# Reshaping a minibinder against a Bet v I family protein

The target is a Bet v I/Major latex protein domain-containing protein from Asteraceae.

Target sequence: MSGKISEEVEVKVSITEAWEVYSTLKLAMILQSELPHLYGVDILEGDGGVGTIIKVTPRPGVSVKPAFKERFTKIDHEKRVKEIEIIEGGYLDMGCTSYRITLEFMEKENEESSCILRVTVEYEANEDASFVTIKPLMNTLKFVNQYLQNNKT

Starting minibinder, 80 residues: MSREFREKVAATMRSADEMQDKLPGLSPEMKREIEELKRVLESPTVTPAKVKAALERLLKAARNNKAAQPIIAFLLNQLD

This is the structural model for those sequences.
């Protein structure tokens, strides 16, 4: 079985500001500093570029997903596209054989103070994949986006 | 009370404690609403509706606290 889920959300900061956070370790650092009681976030390898490995541990009540390791597999600064693959744990422990996230930032015509983030999850599973949801990921990213909006200087 | 809701109550309690411990400049109104939220969370009759109402009151109290607003919004979204 395979599946693909996409959602778009408006980000009320400039595309340049959003991309700087999402394309580096700044995203992980925001979660470490602001939500340590909801997520464990550990940088295992890398400096935020391609090949970086991060371990994420949702705490009880945040997600049914087990702790997982993600690897940054693509960072395209011209197209503002980031790809992340889950390499261990998470939905892979629940029956997925692959799980990949794509984050794409798009400009809004005639608007410099906001942008659109498209989040796509692509997965494969041996049998049942009804447990796959984009909801906890979207809630986390909405937190980050609101944090950026509220903490602009 | 379901296991899922009990875990959400615990996560909300951890967030309330974190806000009290880590956020500077909590207004008296915010301090009162955080204490009320904790009281609701500790109640044996706690419900999702009561938690949501307490979080909505706290969000109103946090209208001038940019650091708290995203945390409270996250907790509200988690209940849905």

The site combines target loops, around His37 and Pro60, with a helix bearing Asn139, Phe143, Gln146 and Asn150. The binder's first helix lies along the loops, while its fourth faces the target helix. All structures and shifts in binding described here come from computation, not experiment. Each step makes one mutation in the current lead, the best design so far, beginning with the starting sequence.

## Phe74 and Ser15 beside the His37 loop

The first step is F74N, in the binder's fourth helix, and predicted affinity falls sharply. Phe74 rests among the target's Leu35, Leu38, Tyr39, Asn139 and Phe143, a mostly hydrophobic patch. Asparagine is small and polar, so it probably covers that surface poorly, and the variant has no reliably modelled position on the target.

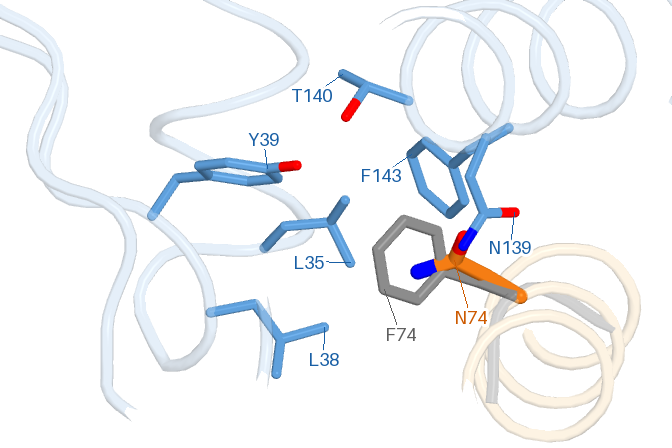
F74N laid onto the earlier design's pose, with the old side chain gray, the new one orange and target residues, including Leu38, Tyr39 and Phe143, blue. In every panel, a dashed line is a polar contact in that particular model; the text goes by what most predictions agree on, which may be fewer bonds.

With F74M, the modelled interaction gets much weaker and the binder's placement is uncertain. Methionine is hydrophobic, but it offers a flexible chain in place of a flat ring. Greasiness alone seems insufficient for this patch.

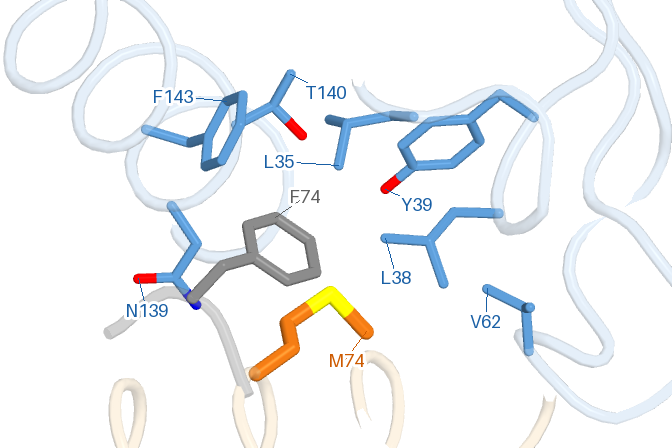
F74M among target residues Leu35, Leu38, Tyr39 and Phe143.

S15R, in the first helix, is predicted to be severely damaging. The binder's Ser15 forms a hydrogen bond with the target's His37, whereas the arginine variant yields no dependable complex. A serine bonds at close range, so there may be too little room here for a long, charged side chain.

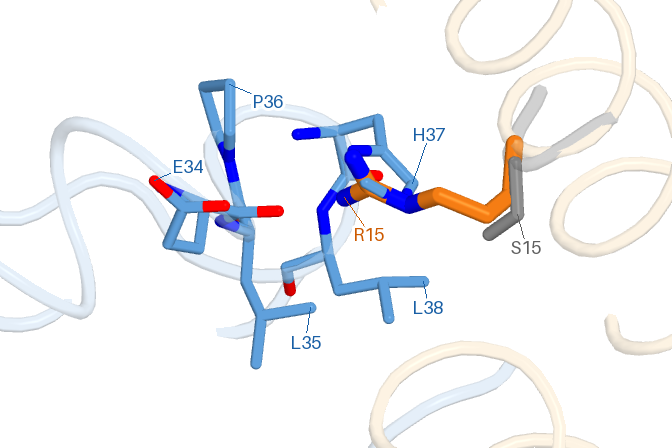
S15R laid onto the earlier design's pose, near target residues Pro36, His37 and Leu38.

Back in the fourth helix, F74H makes predicted affinity decrease steeply. Histidine keeps an aromatic ring, though a smaller and more polar one, and no convincing bound arrangement emerges. Its nitrogens are probably costly to bury beside the target's leucines and Phe143.

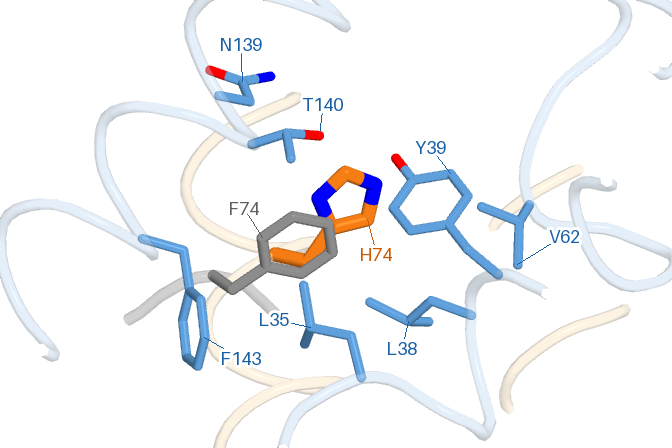
F74H with target residues Leu35, Leu38, Tyr39 and Phe143.

F74V is expected to hurt badly. Valine is nonpolar but short, probably unable to span the patch as phenylalanine does, and how this variant would sit is unresolved. Together, the replacements suggest that binder position 74 needs size, flatness and hydrophobicity at once.

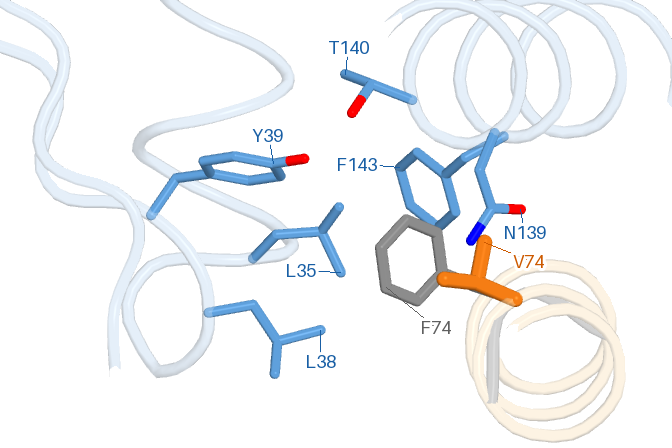
F74V laid onto the earlier design's pose, facing target residues Leu38, Tyr39 and Phe143.

## Along the target helix

The next step, P70Y, brings a large drop in predicted affinity. Pro70, near the start of the binder's fourth helix, nestles against the target's Phe143 and Gln146. With tyrosine there is no trustworthy model of the complex, perhaps because its long, rigid ring cannot fit where the helices meet.

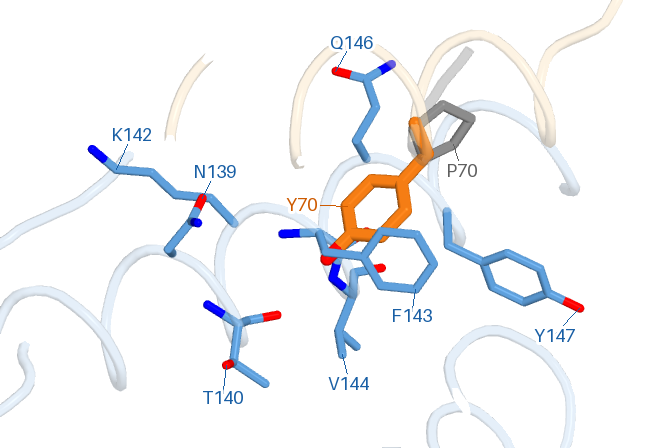
P70Y laid onto the earlier design's pose, beside target residues Phe143, Gln146 and Tyr147.

One position earlier, Q69D leaves the modelled interaction far weaker. The binder's Gln69 only grazes the target's Asn150, yet the aspartate variant cannot be placed with confidence. The shorter reach or new negative charge may matter, but so faint a contact does not explain the loss.

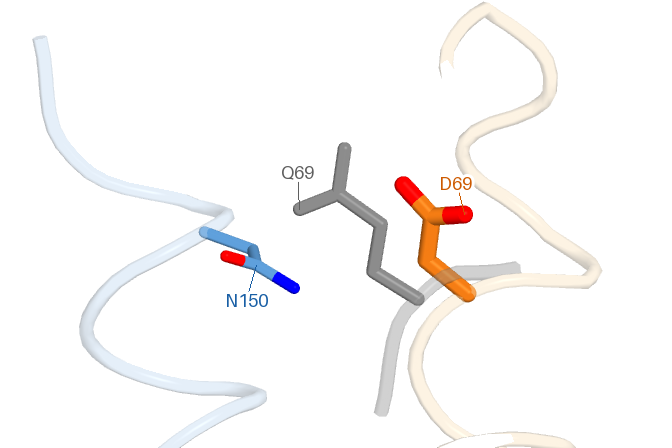
Q69D next to the target's Asn150.

With A73N, also in the fourth helix, predicted affinity rises sharply. The binder's Ala73 has no lasting contact with the target, while Asn73 forms a hydrogen bond with the target's Gln146. The longer, polar side chain appears to reach a partner that a methyl group cannot. Elsewhere, binder Lys8 and Ala11 settle against target Gly61, and binder Gln78 against target Val62, although Phe74 loses target Leu35. This variant replaces the starting design as the current lead.

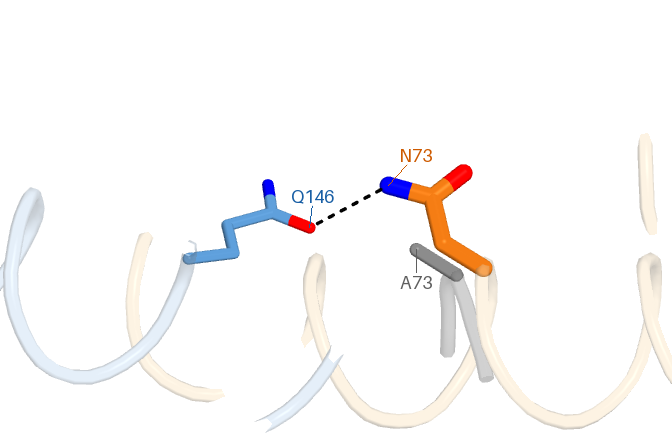
A73N and the target's Gln146.

## The first helix and the target loops

On this new background, E7R is predicted to be highly damaging. The binder's Glu7 leans on the target's Pro60, whereas arginine only brushes Pro60 and Gly61. Packing loosens and the charge reverses, though neither clearly accounts for so large an effect.

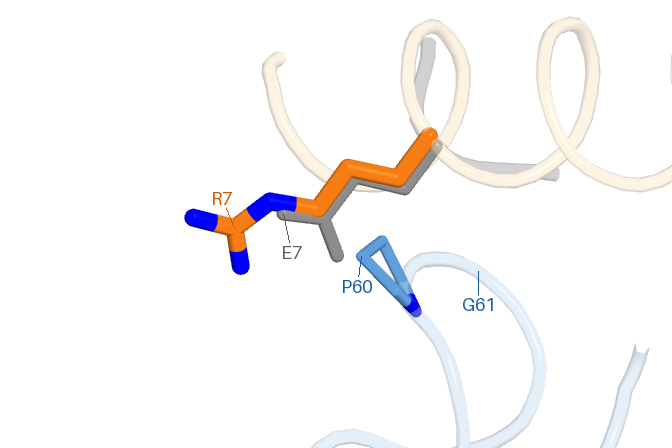
E7R by target residues Pro60 and Gly61.

Farther along the helix, E18F increases predicted affinity. The binder's Glu18 lies against the target's His37, and phenylalanine covers both His37 and Pro36. The binder's Arg14 also gains packing against His37. Proline and histidine rings are good partners for an aromatic face, which may explain the gain. E18F joins A73N in the current lead.

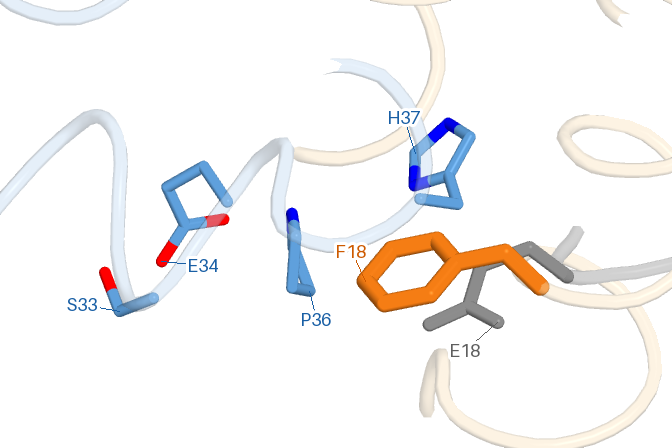
E18F with target residues Glu34, Pro36 and His37.

R14E leaves predicted affinity about where it was. The binder's Arg14 donates hydrogen bonds to the target backbone at His37 and Pro60. Glutamate gives these up and instead lies against the target's Arg59, forming a salt bridge, while binder Ala11 loses target Gly61. One set of interactions seems to offset the other, and the current lead keeps Arg14.

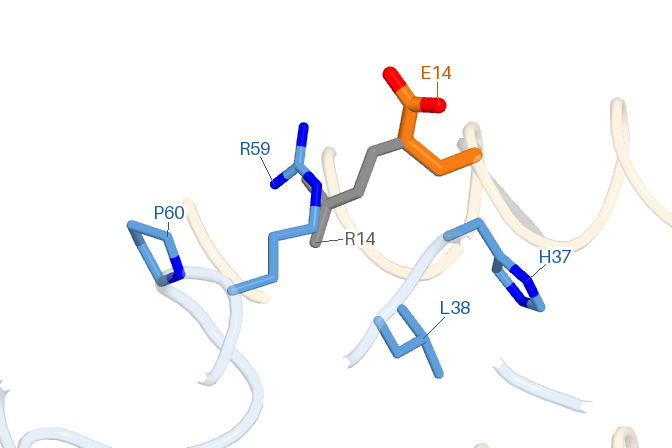
R14E among target residues His37, Arg59 and Pro60.

## The rim around Glu34

A67R, in the loop before the binder's fourth helix, is predicted to be advantageous. Alanine makes no consistent contact here, but arginine reaches the target's Glu34 to form a salt bridge, and the binder's Phe18 now touches Glu34 too. A long, positive side chain plausibly suits this acidic edge. The current lead now carries E18F/A67R/A73N.

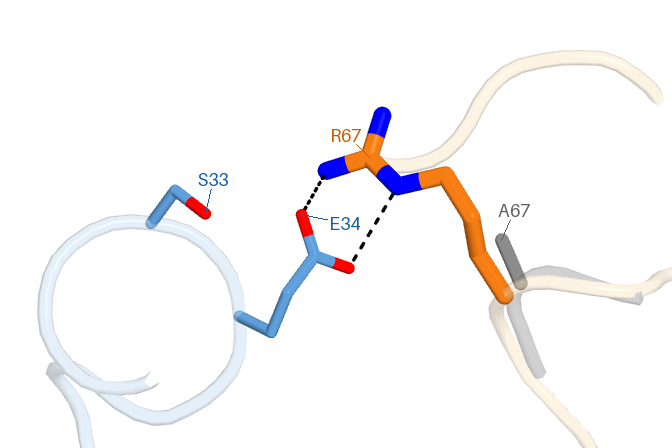
A67R near target residues Ser33 and Glu34.

F18W is predicted to be tolerated, with no clear gain. Tryptophan covers the same target residues as phenylalanine: Glu34, Pro36 and His37. Meanwhile, binder Arg14 stops packing against His37, and binder Gln78 loses a hydrogen bond to the backbone of target Val62. The larger ring finds no new partner, and Phe18 stays.

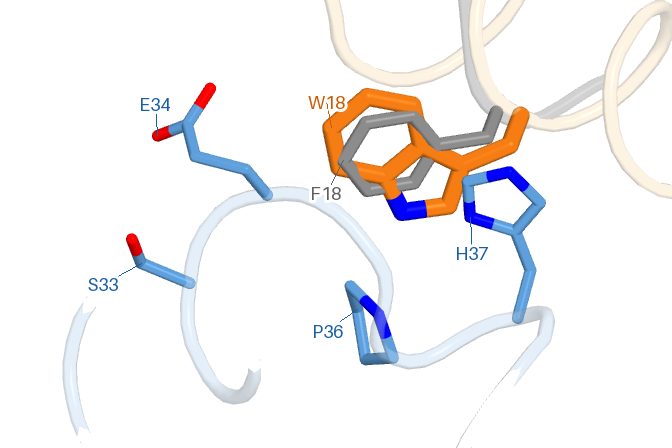
F18W against target residues Glu34, Pro36 and His37.

## Around the Pro60 loop

Near the end of the fourth helix, Q78M leaves the modelled interaction essentially unchanged. In the current lead, Gln78 forms hydrogen bonds with the target's Asn139 and the backbone of its Gly61 and Val62. Methionine merely skims them. Target Gly61 trades binder Ala11 for Lys8, and binder Phe74 regains target Leu35, which may compensate. The mutation is not kept.

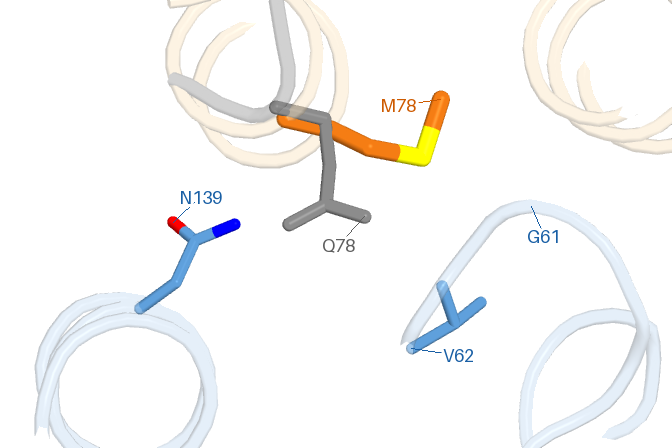
Q78M with target residues Gly61, Val62 and Asn139.

In the first helix, E7K is expected neither to help nor to hurt, so Glu7 remains. Like arginine earlier, lysine swaps packing against the target's Pro60 for glancing contact with Pro60 and Gly61. Positive charge or lost packing alone therefore cannot explain E7R. The two mutations are made in different leads, and their contacts do not reveal why they diverge.

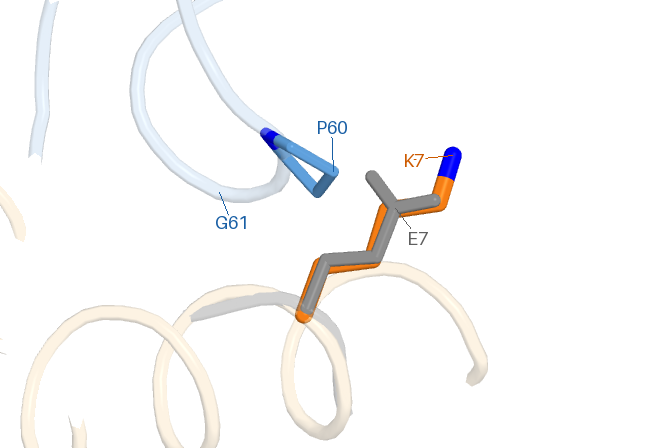
E7K beside target residues Pro60 and Gly61.

Predicted affinity holds steady with Q78L. Leucine cannot make glutamine's side-chain hydrogen bonds, but it rests against the target's Val62, and binder Lys8 picks up target Gly61. Hydrophobic contact may stand in for polar bonding here. The current lead is unchanged.

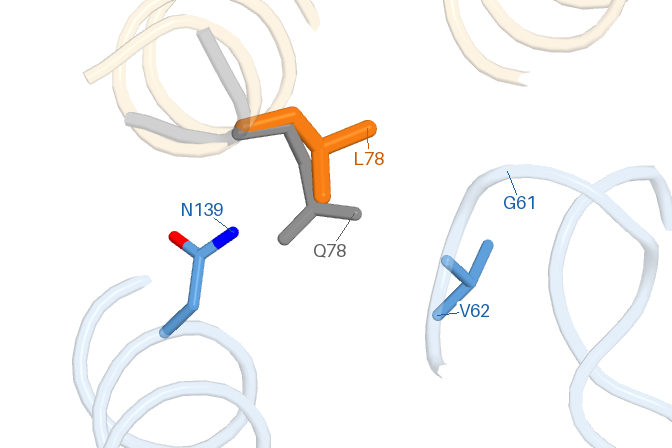
Q78L facing target residues Gly61, Val62 and Asn139.

Q78I is predicted to be neutral and is not carried forward. Isoleucine makes only fleeting contact with the target's Gly61, Val62 and Asn139. Binder Asn77 loses its hold on Asn139, and Phe74 its backbone hydrogen bond to that residue, while binder Pro70 gains target Tyr147 and Phe74 gains Val62. Across these variants, Gln78's hydrogen bonds look dispensable.

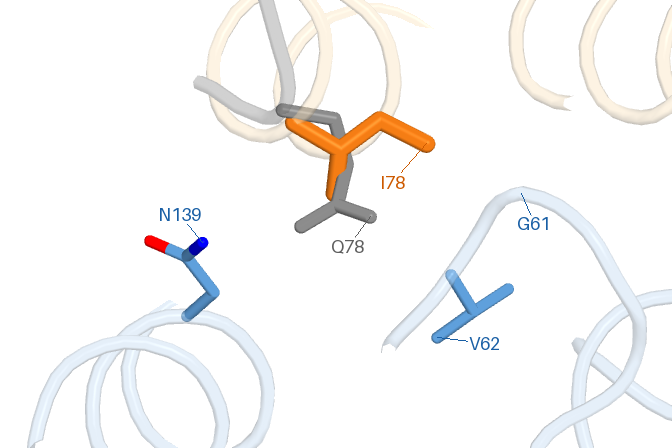
Q78I near target residues Gly61, Val62 and Asn139.

## The start of the fourth helix

With P70L, predicted affinity stays about the same, and the current lead retains proline. Leucine keeps contact with the target's Phe143 and Gln146 and adds Tyr147. The first helix's contacts also shift: binder Arg3 meets target Val64, and binder Glu7 moves from target Pro60 to Val62 and Ser63. Binder Ala11 loses target Gly61, and binder Arg14 its bond to the target's His37 backbone. Leucine may fit where tyrosine does not because it is smaller and more flexible.

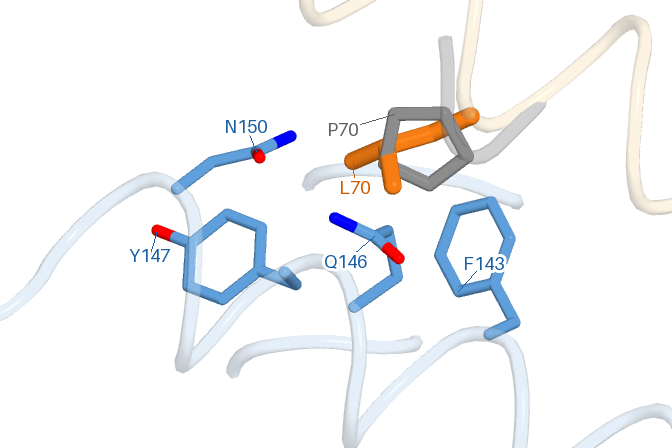
P70L alongside target residues Phe143, Gln146 and Tyr147.

## The whole interface

The best design overall is E18F/A67R/A73N, with a confidently modelled interface and far higher predicted affinity than the start.

Final sequence: MSREFREKVAATMRSADFMQDKLPGLSPEMKREIEELKRVLESPTVTPAKVKAALERLLKAARNNKRAQPIINFLLNQLD

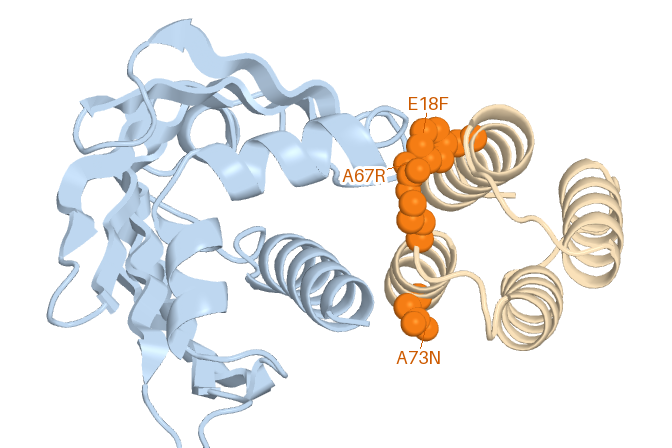
The final complex, with the target pale blue, the binder pale orange and the side chains changed by E18F/A67R/A73N as orange spheres.

The predictions favor a binder that sets a large, nonpolar ring, Phe74, against the target's Leu38, Tyr39 and Phe143. Around it, they favor polar side chains with the reach to meet a partner: Asn73 for the target's Gln146, Arg67 for its Glu34 and the small Ser15 for its His37. Binder position 18 does best with an aromatic face over the target's Pro36 and His37, where tryptophan offers no advantage over phenylalanine.

Binder positions 14 and 78 look more forgiving, accepting glutamate and aliphatic side chains respectively, and position 70 takes proline or leucine. The predictions argue against smaller, more polar or more flexible residues at 74, arginine at 15, tyrosine at 70 and, for less clear reasons, aspartate at 69 and arginine at 7.